# Side-chain changes in a minibinder against DinB

The target is the damage-inducible protein DinB from Bacteroidota.

Target sequence: MSATSLLIEMEQEFVSTKNLLGILPEDRLHYKPHEKAMPLGQLAFHVATIPGRNLRFALDGQVETEVIVKHPTPVSKAEILIAFEESMNSVRALLKEEDTSWLKNDWKLLKSQNPIAEMPTYTFIRTFVLNHWYHHRGELTTYLRILNKKLPSIYGPTADVNPFA

Starting minibinder sequence: SSSAFLKSREELKKLIEKVYEMAGGDEKEFEKLLKALEAYVKLPKDNGYSIRIGGKELKYSEVVEKIKEIAEEVKKENQ

All structures and binding effects here are computed rather than measured, and they may be mistaken.

## The first binder helix and the loop at position 49

The first round applies p.Met22Phe to a binder methionine that rests against target Ile82. After this change, the binder shows a large predicted loss in affinity relative to the starting design. No reliable bound arrangement emerges, possibly because a rigid ring fits poorly where the flexible methionine lies. The starting design remains the template, the best design so far, on which each new change is made.

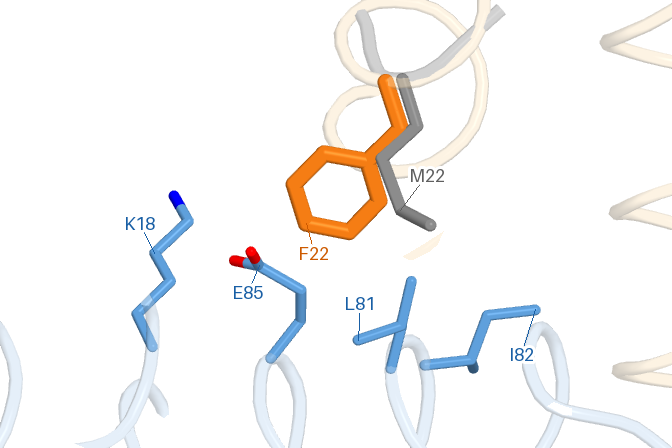
The p.Met22Phe variant is laid onto the earlier pose, with the old side chain gray, the new one orange, and target Lys18, Leu81, Ile82 and Glu85 blue. Each close-up shows one of several predicted models, with close polar atoms joined by dashes; only those that persist from model to model count as bonds in the text.

Binder Lys18, one helical turn away, lies against target Glu85. The p.Lys18Gln variant is set against the template, and its predicted binding is superior. Gln18 hydrogen-bonds to target Glu85 and Asn89, while binder Lys14 gains contact with Asn89 and binder Leu43 leaves target Pro74. An amide can both donate and accept hydrogen bonds, which plausibly suits this polar patch. The change is carried forward.

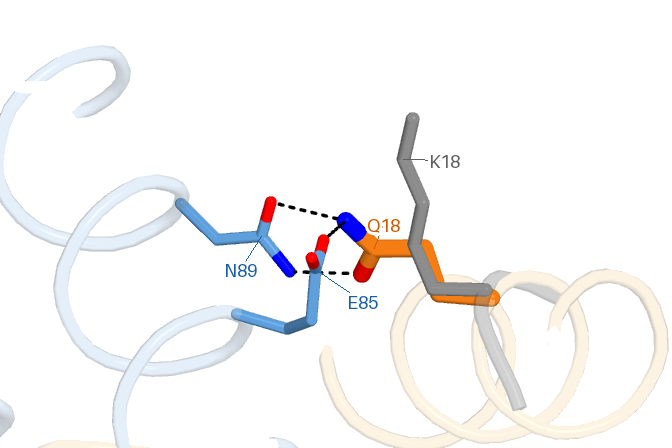
The p.Lys18Gln change is shown with target Glu85 and Asn89.

The next change, p.Tyr49Gln, replaces a binder loop residue that only grazes target Thr49 and Arg53. It is predicted to render the binder neither more nor less potent. Gln49 makes no lasting contact with the target, which suggests that the ring contributes little in this template. Tyr49 is retained.

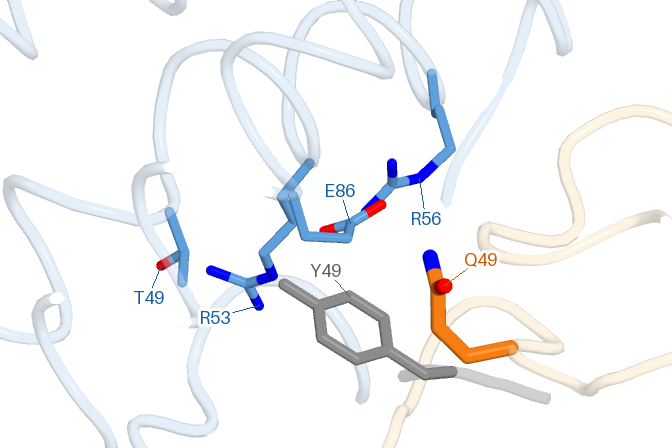
The p.Tyr49Gln change is shown with target Thr49, Arg53, Arg56 and Glu86.

With p.Met22Arg, the binder methionine on target Ile82 takes on a positive charge. Judged against the template, this confers greatly diminished predicted binding. The complex cannot be modelled with confidence. Since phenylalanine and arginine both fare badly, the site appears to need a side chain that is both nonpolar and slender, and Met22 stays.

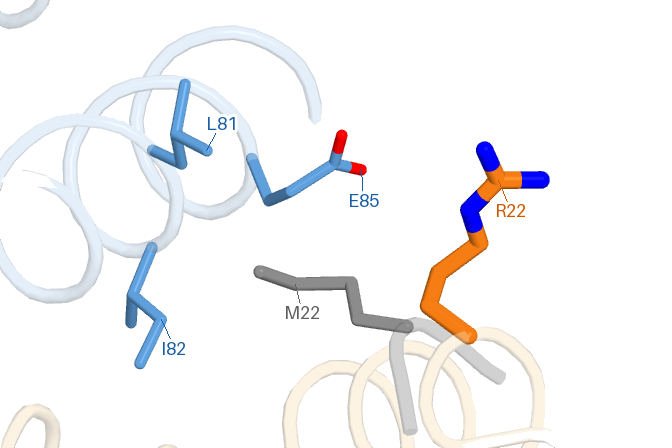
The p.Met22Arg variant is laid onto the earlier pose beside target Leu81, Ile82 and Glu85.

Binder Gln18 hydrogen-bonds to target Glu85 and Asn89, and p.Gln18Leu substitutes a hydrocarbon of similar size. Under this change, computed affinity moves sharply downward. Leu18 touches Glu85 but cannot form either bond. Binder Lys14 loses target Asn89 and binder Leu15 loses target Ile82 and Glu85, although binder Asn47 reaches target Pro72. Leucine probably covers polar groups without offering them a partner, so the template keeps Gln18.

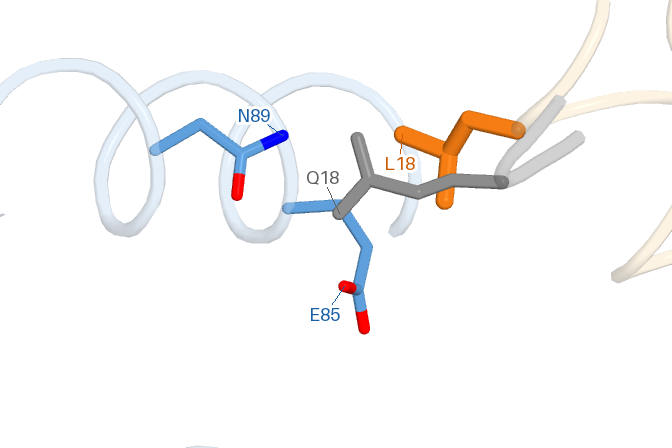
The p.Gln18Leu change is shown with target Glu85 and Asn89.

## The second binder helix

The paired change p.Ala36Tyr/p.Asp46Trp alters binder Ala36, which sits against target Ala78, and binder Asp46, which in this template contacts target Lys70. Once both are made, the binder is expected to grip the target far more loosely than the template does. Its placement becomes uncertain. Either large ring could crowd the interface, but this round cannot separate their effects, and neither is kept.

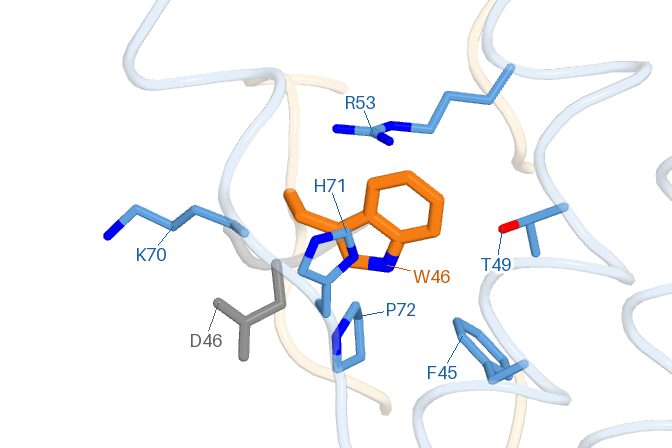
The p.Asp46Trp change is shown with target Phe45, Thr49, Arg53, Lys70, His71 and Pro72.

The single change p.Asp46Tyr replaces the same binder aspartate beside target Lys70. After it, the binder shows a large computed loss in affinity, with no dependable binding mode. Asp46 forms a salt bridge with target Arg53 in the starting design, so a small acidic residue may suit these basic neighbours better than an aromatic one. The aspartate is retained.

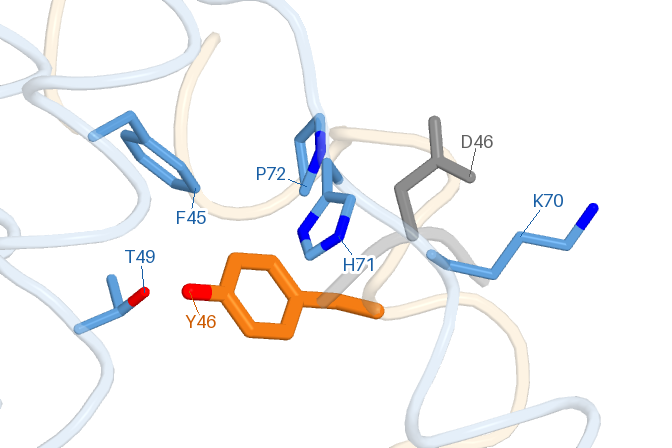
The p.Asp46Tyr variant is laid onto the earlier pose beside target Phe45, Thr49, Lys70, His71 and Pro72.

## The first binder strand and the surface around target Glu86

Binder Leu6, on the first strand, makes only marginal contact with target Glu86. When the p.Leu6Arg variant is compared with the template, its modelled binding is superior. Arg6 has no steady partner on the target, but binder Lys7 now lies against Glu86 and hydrogen-bonds to target Ser90, and binder Leu43 regains target Pro74. The benefit therefore seems indirect, perhaps arising from a shift in how the strand sits. Arg6 joins the template.

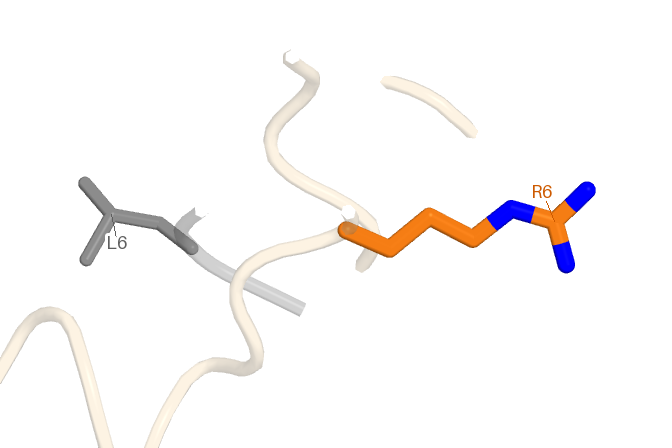
The p.Leu6Arg change is shown with the old binder laid onto the new pose and no target residue near enough to draw.

The p.Lys7Phe change replaces the binder lysine that now engages target Glu86 and Ser90. It is predicted to render the binder less potent. Phe7 still touches Glu86 but lacks the bond to Ser90. Binder Tyr49 also loses its packing and hydrogen bond with Glu86, and binder Leu43 parts from target Pro74. The cost may come from these losses elsewhere as much as from position 7 itself. Lys7 stays.

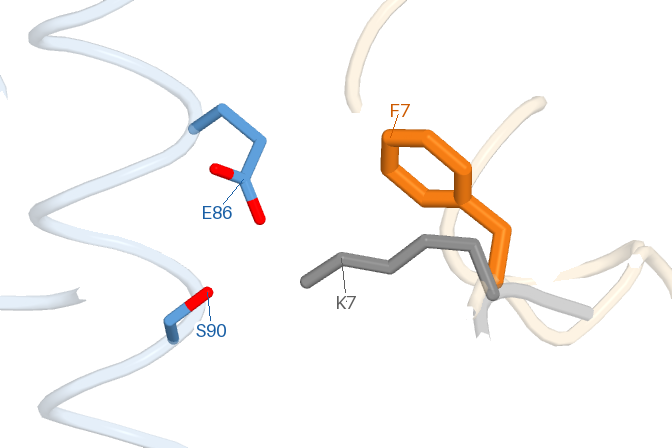
The p.Lys7Phe change is shown with target Glu86 and Ser90.

In the first helix, p.Leu15Gln alters a binder leucine that spans target Ile82, Glu85 and Glu86. Judged against the template, it confers much weaker predicted binding, and no trustworthy complex is obtained. Leucine probably covers Ile82 and the nonpolar stems of the glutamates, a role that a polar amide would fill poorly. The change is discarded.

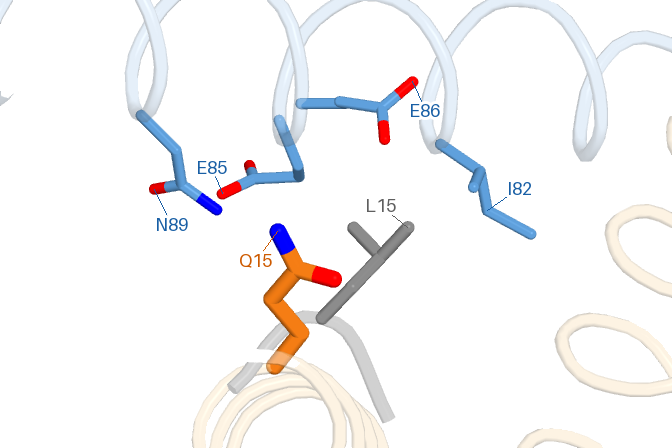
The p.Leu15Gln variant is laid onto the earlier pose beside target Ile82, Glu85, Glu86 and Asn89.

## Positions facing target Phe45, Glu86 and Arg56

Binder Pro44, in the second helix, only brushes target Pro72. Under p.Pro44Met, predicted affinity moves upward. Met44 reaches target Phe45, while binder Asn47 and Tyr49 settle against target Pro72 and Arg53, respectively. In exchange, binder Lys14 leaves target Asn89, binder Leu15 and Tyr40 leave target Ile82, and binder Arg6 approaches the like-charged target Arg56. The long nonpolar side chain likely pays off by covering the Phe45 ring, and removing proline may also relax the helix. Met44 is carried forward.

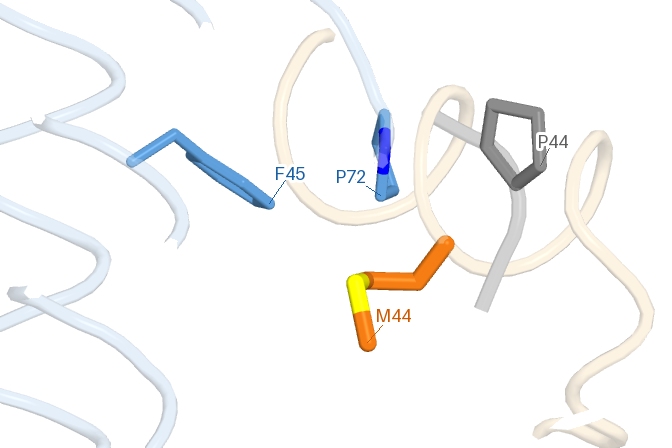
The p.Pro44Met change is shown with target Phe45 and Pro72.

The next round repeats p.Lys7Phe on this template, where binder Lys7 lies against target Glu86, forms a salt bridge with it and hydrogen-bonds to target Ser90. Once the change is made, the binder is expected to grip about as tightly as the template does. Phe7 keeps only the packing against Glu86, and binder Lys14 regains target Asn89. The earlier losses at binder Leu43 and Tyr49 do not recur, which may explain why the same change is now tolerated. The template keeps Lys7.

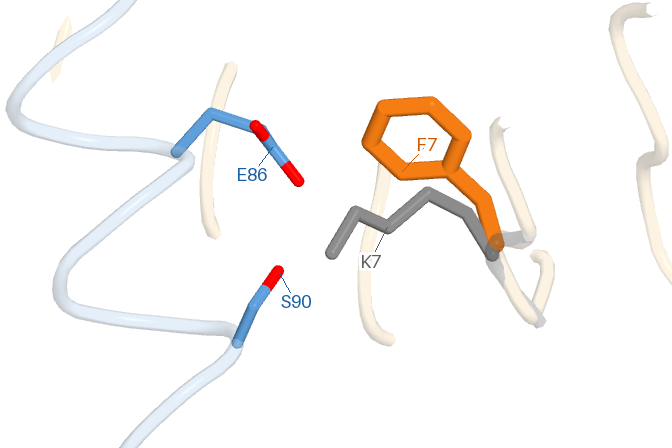
The p.Lys7Phe change is shown in the Met44 template with target Glu86 and Ser90.

Binder Leu15 now rests on target Glu85 and Glu86, and p.Leu15Lys places a positive charge beside them. After this change, the binder shows a large predicted loss in affinity. Lys15 does form a salt bridge with Glu86, and binder Tyr40 regains target Ile82. However, binder Lys7 loses its packing on Glu86 and its bond to target Ser90, and binder Gln18 loses its bond to target Asn89. Together with the glutamine result, this suggests that position 15 needs nonpolar bulk despite its acidic surroundings. Leu15 is retained.

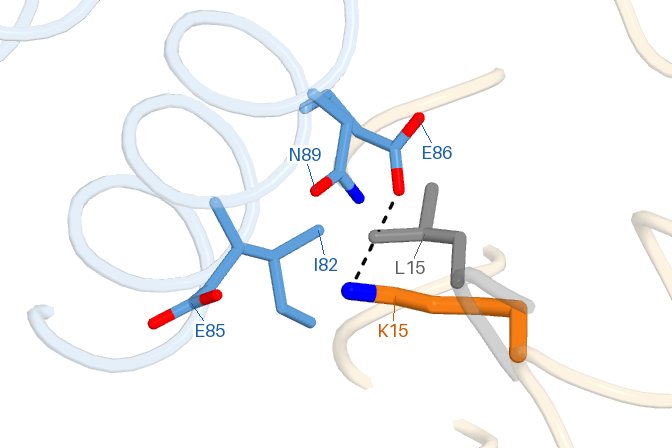
The p.Leu15Lys change is shown with target Ile82, Glu85, Glu86 and Asn89.

Binder Arg6 sits close to the positive charge of target Arg56. The p.Arg6Lys variant is set against the template, and its computed binding is essentially indistinguishable. Lys6 makes no persistent target contact. Losing the close approach to Arg56 brings no evident benefit, so any repulsion there is probably mild. Arg6 remains.

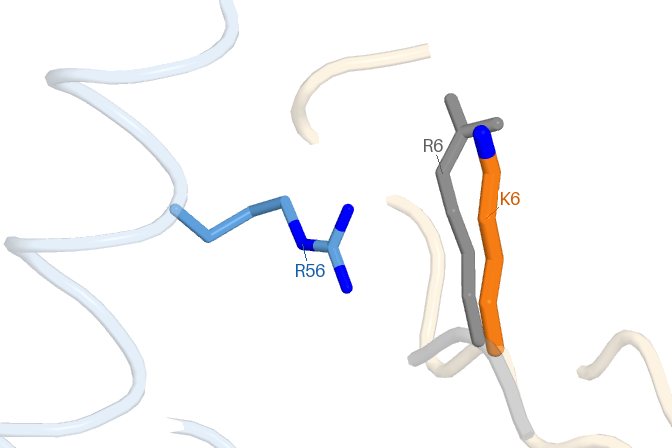
The p.Arg6Lys change is shown with target Arg56.

## The binder's amino terminus and helical faces

The paired change p.Ser3Pro/p.Phe5Leu alters binder Ser3, which skims target Phe57, Val63 and Val67, and binder Phe5, which leans on target Glu86. The pair is predicted to render the binder more potent. Pro3 settles against Val67, while Leu5 keeps only a faint contact with Glu86. Proline's nonpolar ring may suit this hydrophobic patch, but neither change is tested alone, so the gain cannot be assigned to one of them. Both enter the template.

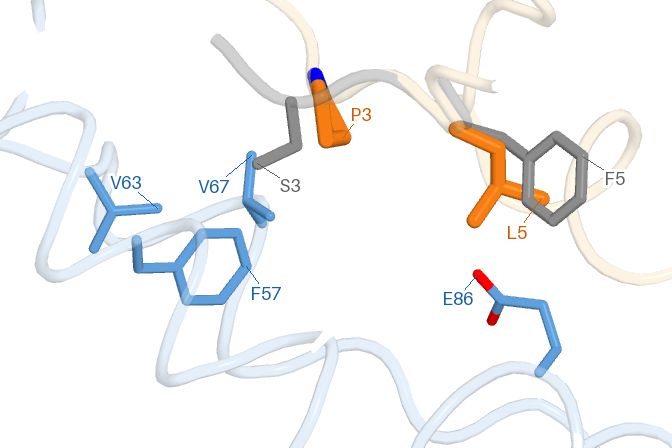
The p.Ser3Pro/p.Phe5Leu changes are shown with target Phe57, Val63, Val67 and Glu86.

The p.Gln18Lys change restores the starting residue where the binder glutamine now hydrogen-bonds only to target Asn89. Judged against the template, it confers no clear change in predicted binding. Lys18 lies against target Glu85, while binder Lys7 and Glu11 form hydrogen bonds to Asn89, the latter involving the backbone. Glu11 also touches target Ala93. These contacts may compensate for the lost amide, which would make glutamine's earlier advantage dependent on context. Gln18 is kept.

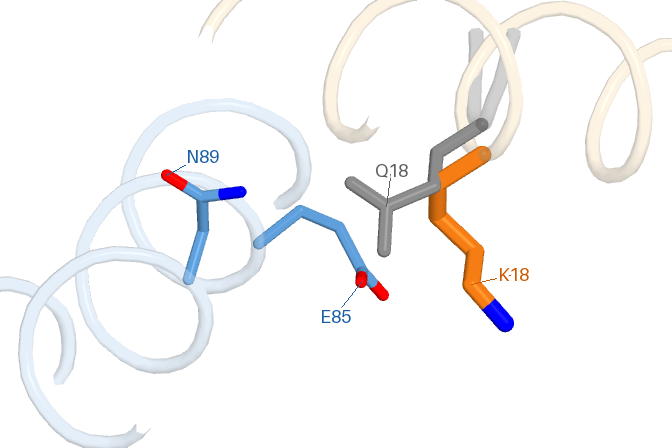
The p.Gln18Lys change is shown with target Glu85 and Asn89.

Binder Leu43 nestles among target Phe45, Pro72, Thr73 and Pro74. Under p.Leu43Tyr, modelled affinity moves steeply downward. Tyr43 retains only a glancing contact with Thr73, and binder Met44 loses Phe45. The ring is probably too large for this niche and displaces its neighbour as well. The change is not kept.

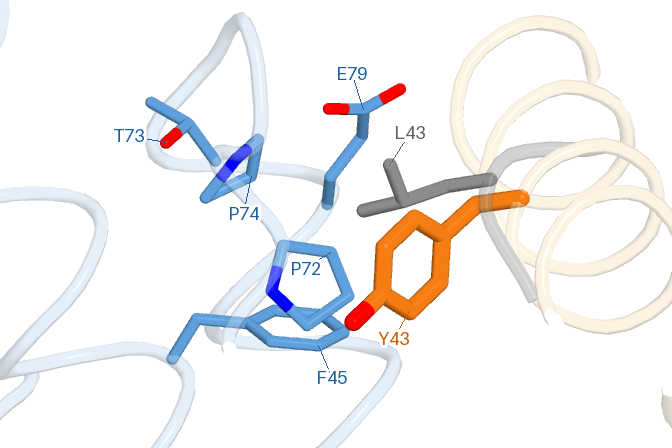
The p.Leu43Tyr change is shown with target Phe45, Pro72, Thr73, Pro74 and Glu79.

With p.Leu43Thr, the same binder leucine, between target Phe45 and the Pro72 to Pro74 loop, becomes smaller and more polar. Once this change is made, the binder is expected to hold the target about as tightly as the template does. Thr43 keeps Phe45, gives up the loop and hydrogen-bonds to target Glu79, which binder Ala39 no longer touches. The new bond plausibly offsets the lost packing. Leu43 stays.

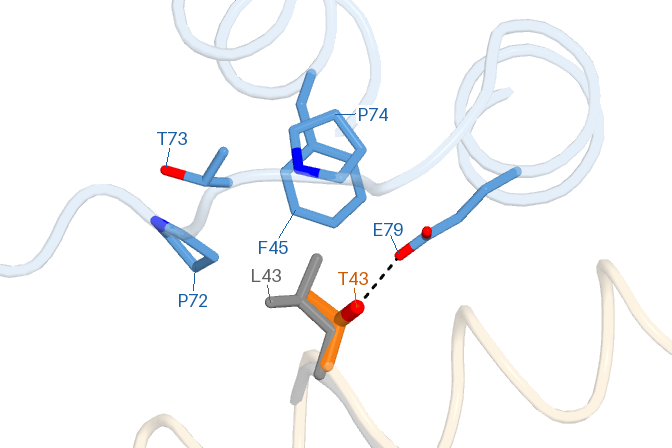
The p.Leu43Thr change is shown with target Phe45, Pro72, Thr73, Pro74 and Glu79.

## The whole interface

The best design overall carries p.Ser3Pro/p.Phe5Leu/p.Leu6Arg/p.Lys18Gln/p.Pro44Met. It is predicted to bind far better than the starting design, and its interface is modelled with confidence.

Final sequence: SSPALRKSREELKKLIEQVYEMAGGDEKEFEKLLKALEAYVKLMKDNGYSIRIGGKELKYSEVVEKIKEIAEEVKKENQ

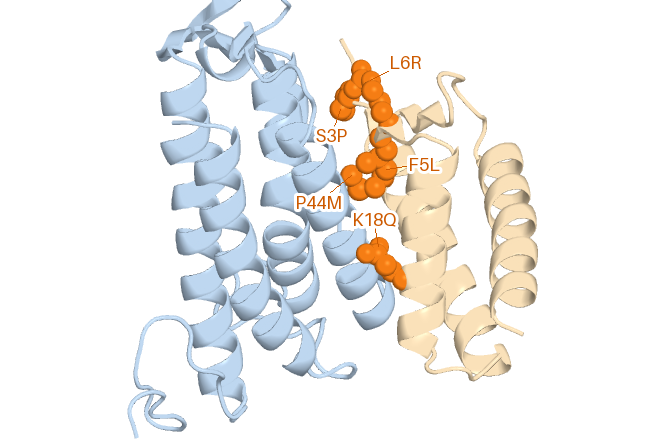
The final complex is shown with the target pale blue, the binder pale orange, and the side chains that differ from the start as orange spheres.

The predictions favor a binder that lays moderately sized nonpolar side chains along the target helix around Ile82 and Glu86, and over target Phe45. On the first binder helix, this means leucine at 15 and methionine at 22. On the second, it means methionine rather than proline at 44 and a compact residue at 43, where leucine and threonine both serve. Binder Val19 and Leu37 also cover Ile82, and binder Tyr40 spans target Phe45, Ala83 and Glu86, although these positions are untested.

Around this core, the predictions favor a polar residue at binder position 18, either glutamine or, in the later template, lysine, along with aspartate at 46. Near the amino terminus, they favor arginine or lysine at 6 and the Pro3 and Leu5 pair. Lysine is the safer choice at 7, where phenylalanine is tolerated in only one of the two templates tried.

The changes to avoid, according to the predictions, are aromatic rings at binder positions 22, 43 and 46, polar or charged residues at 15, arginine at 22, and leucine at 18. A new salt bridge or a larger side chain is not expected to help if it disturbs the contacts around it.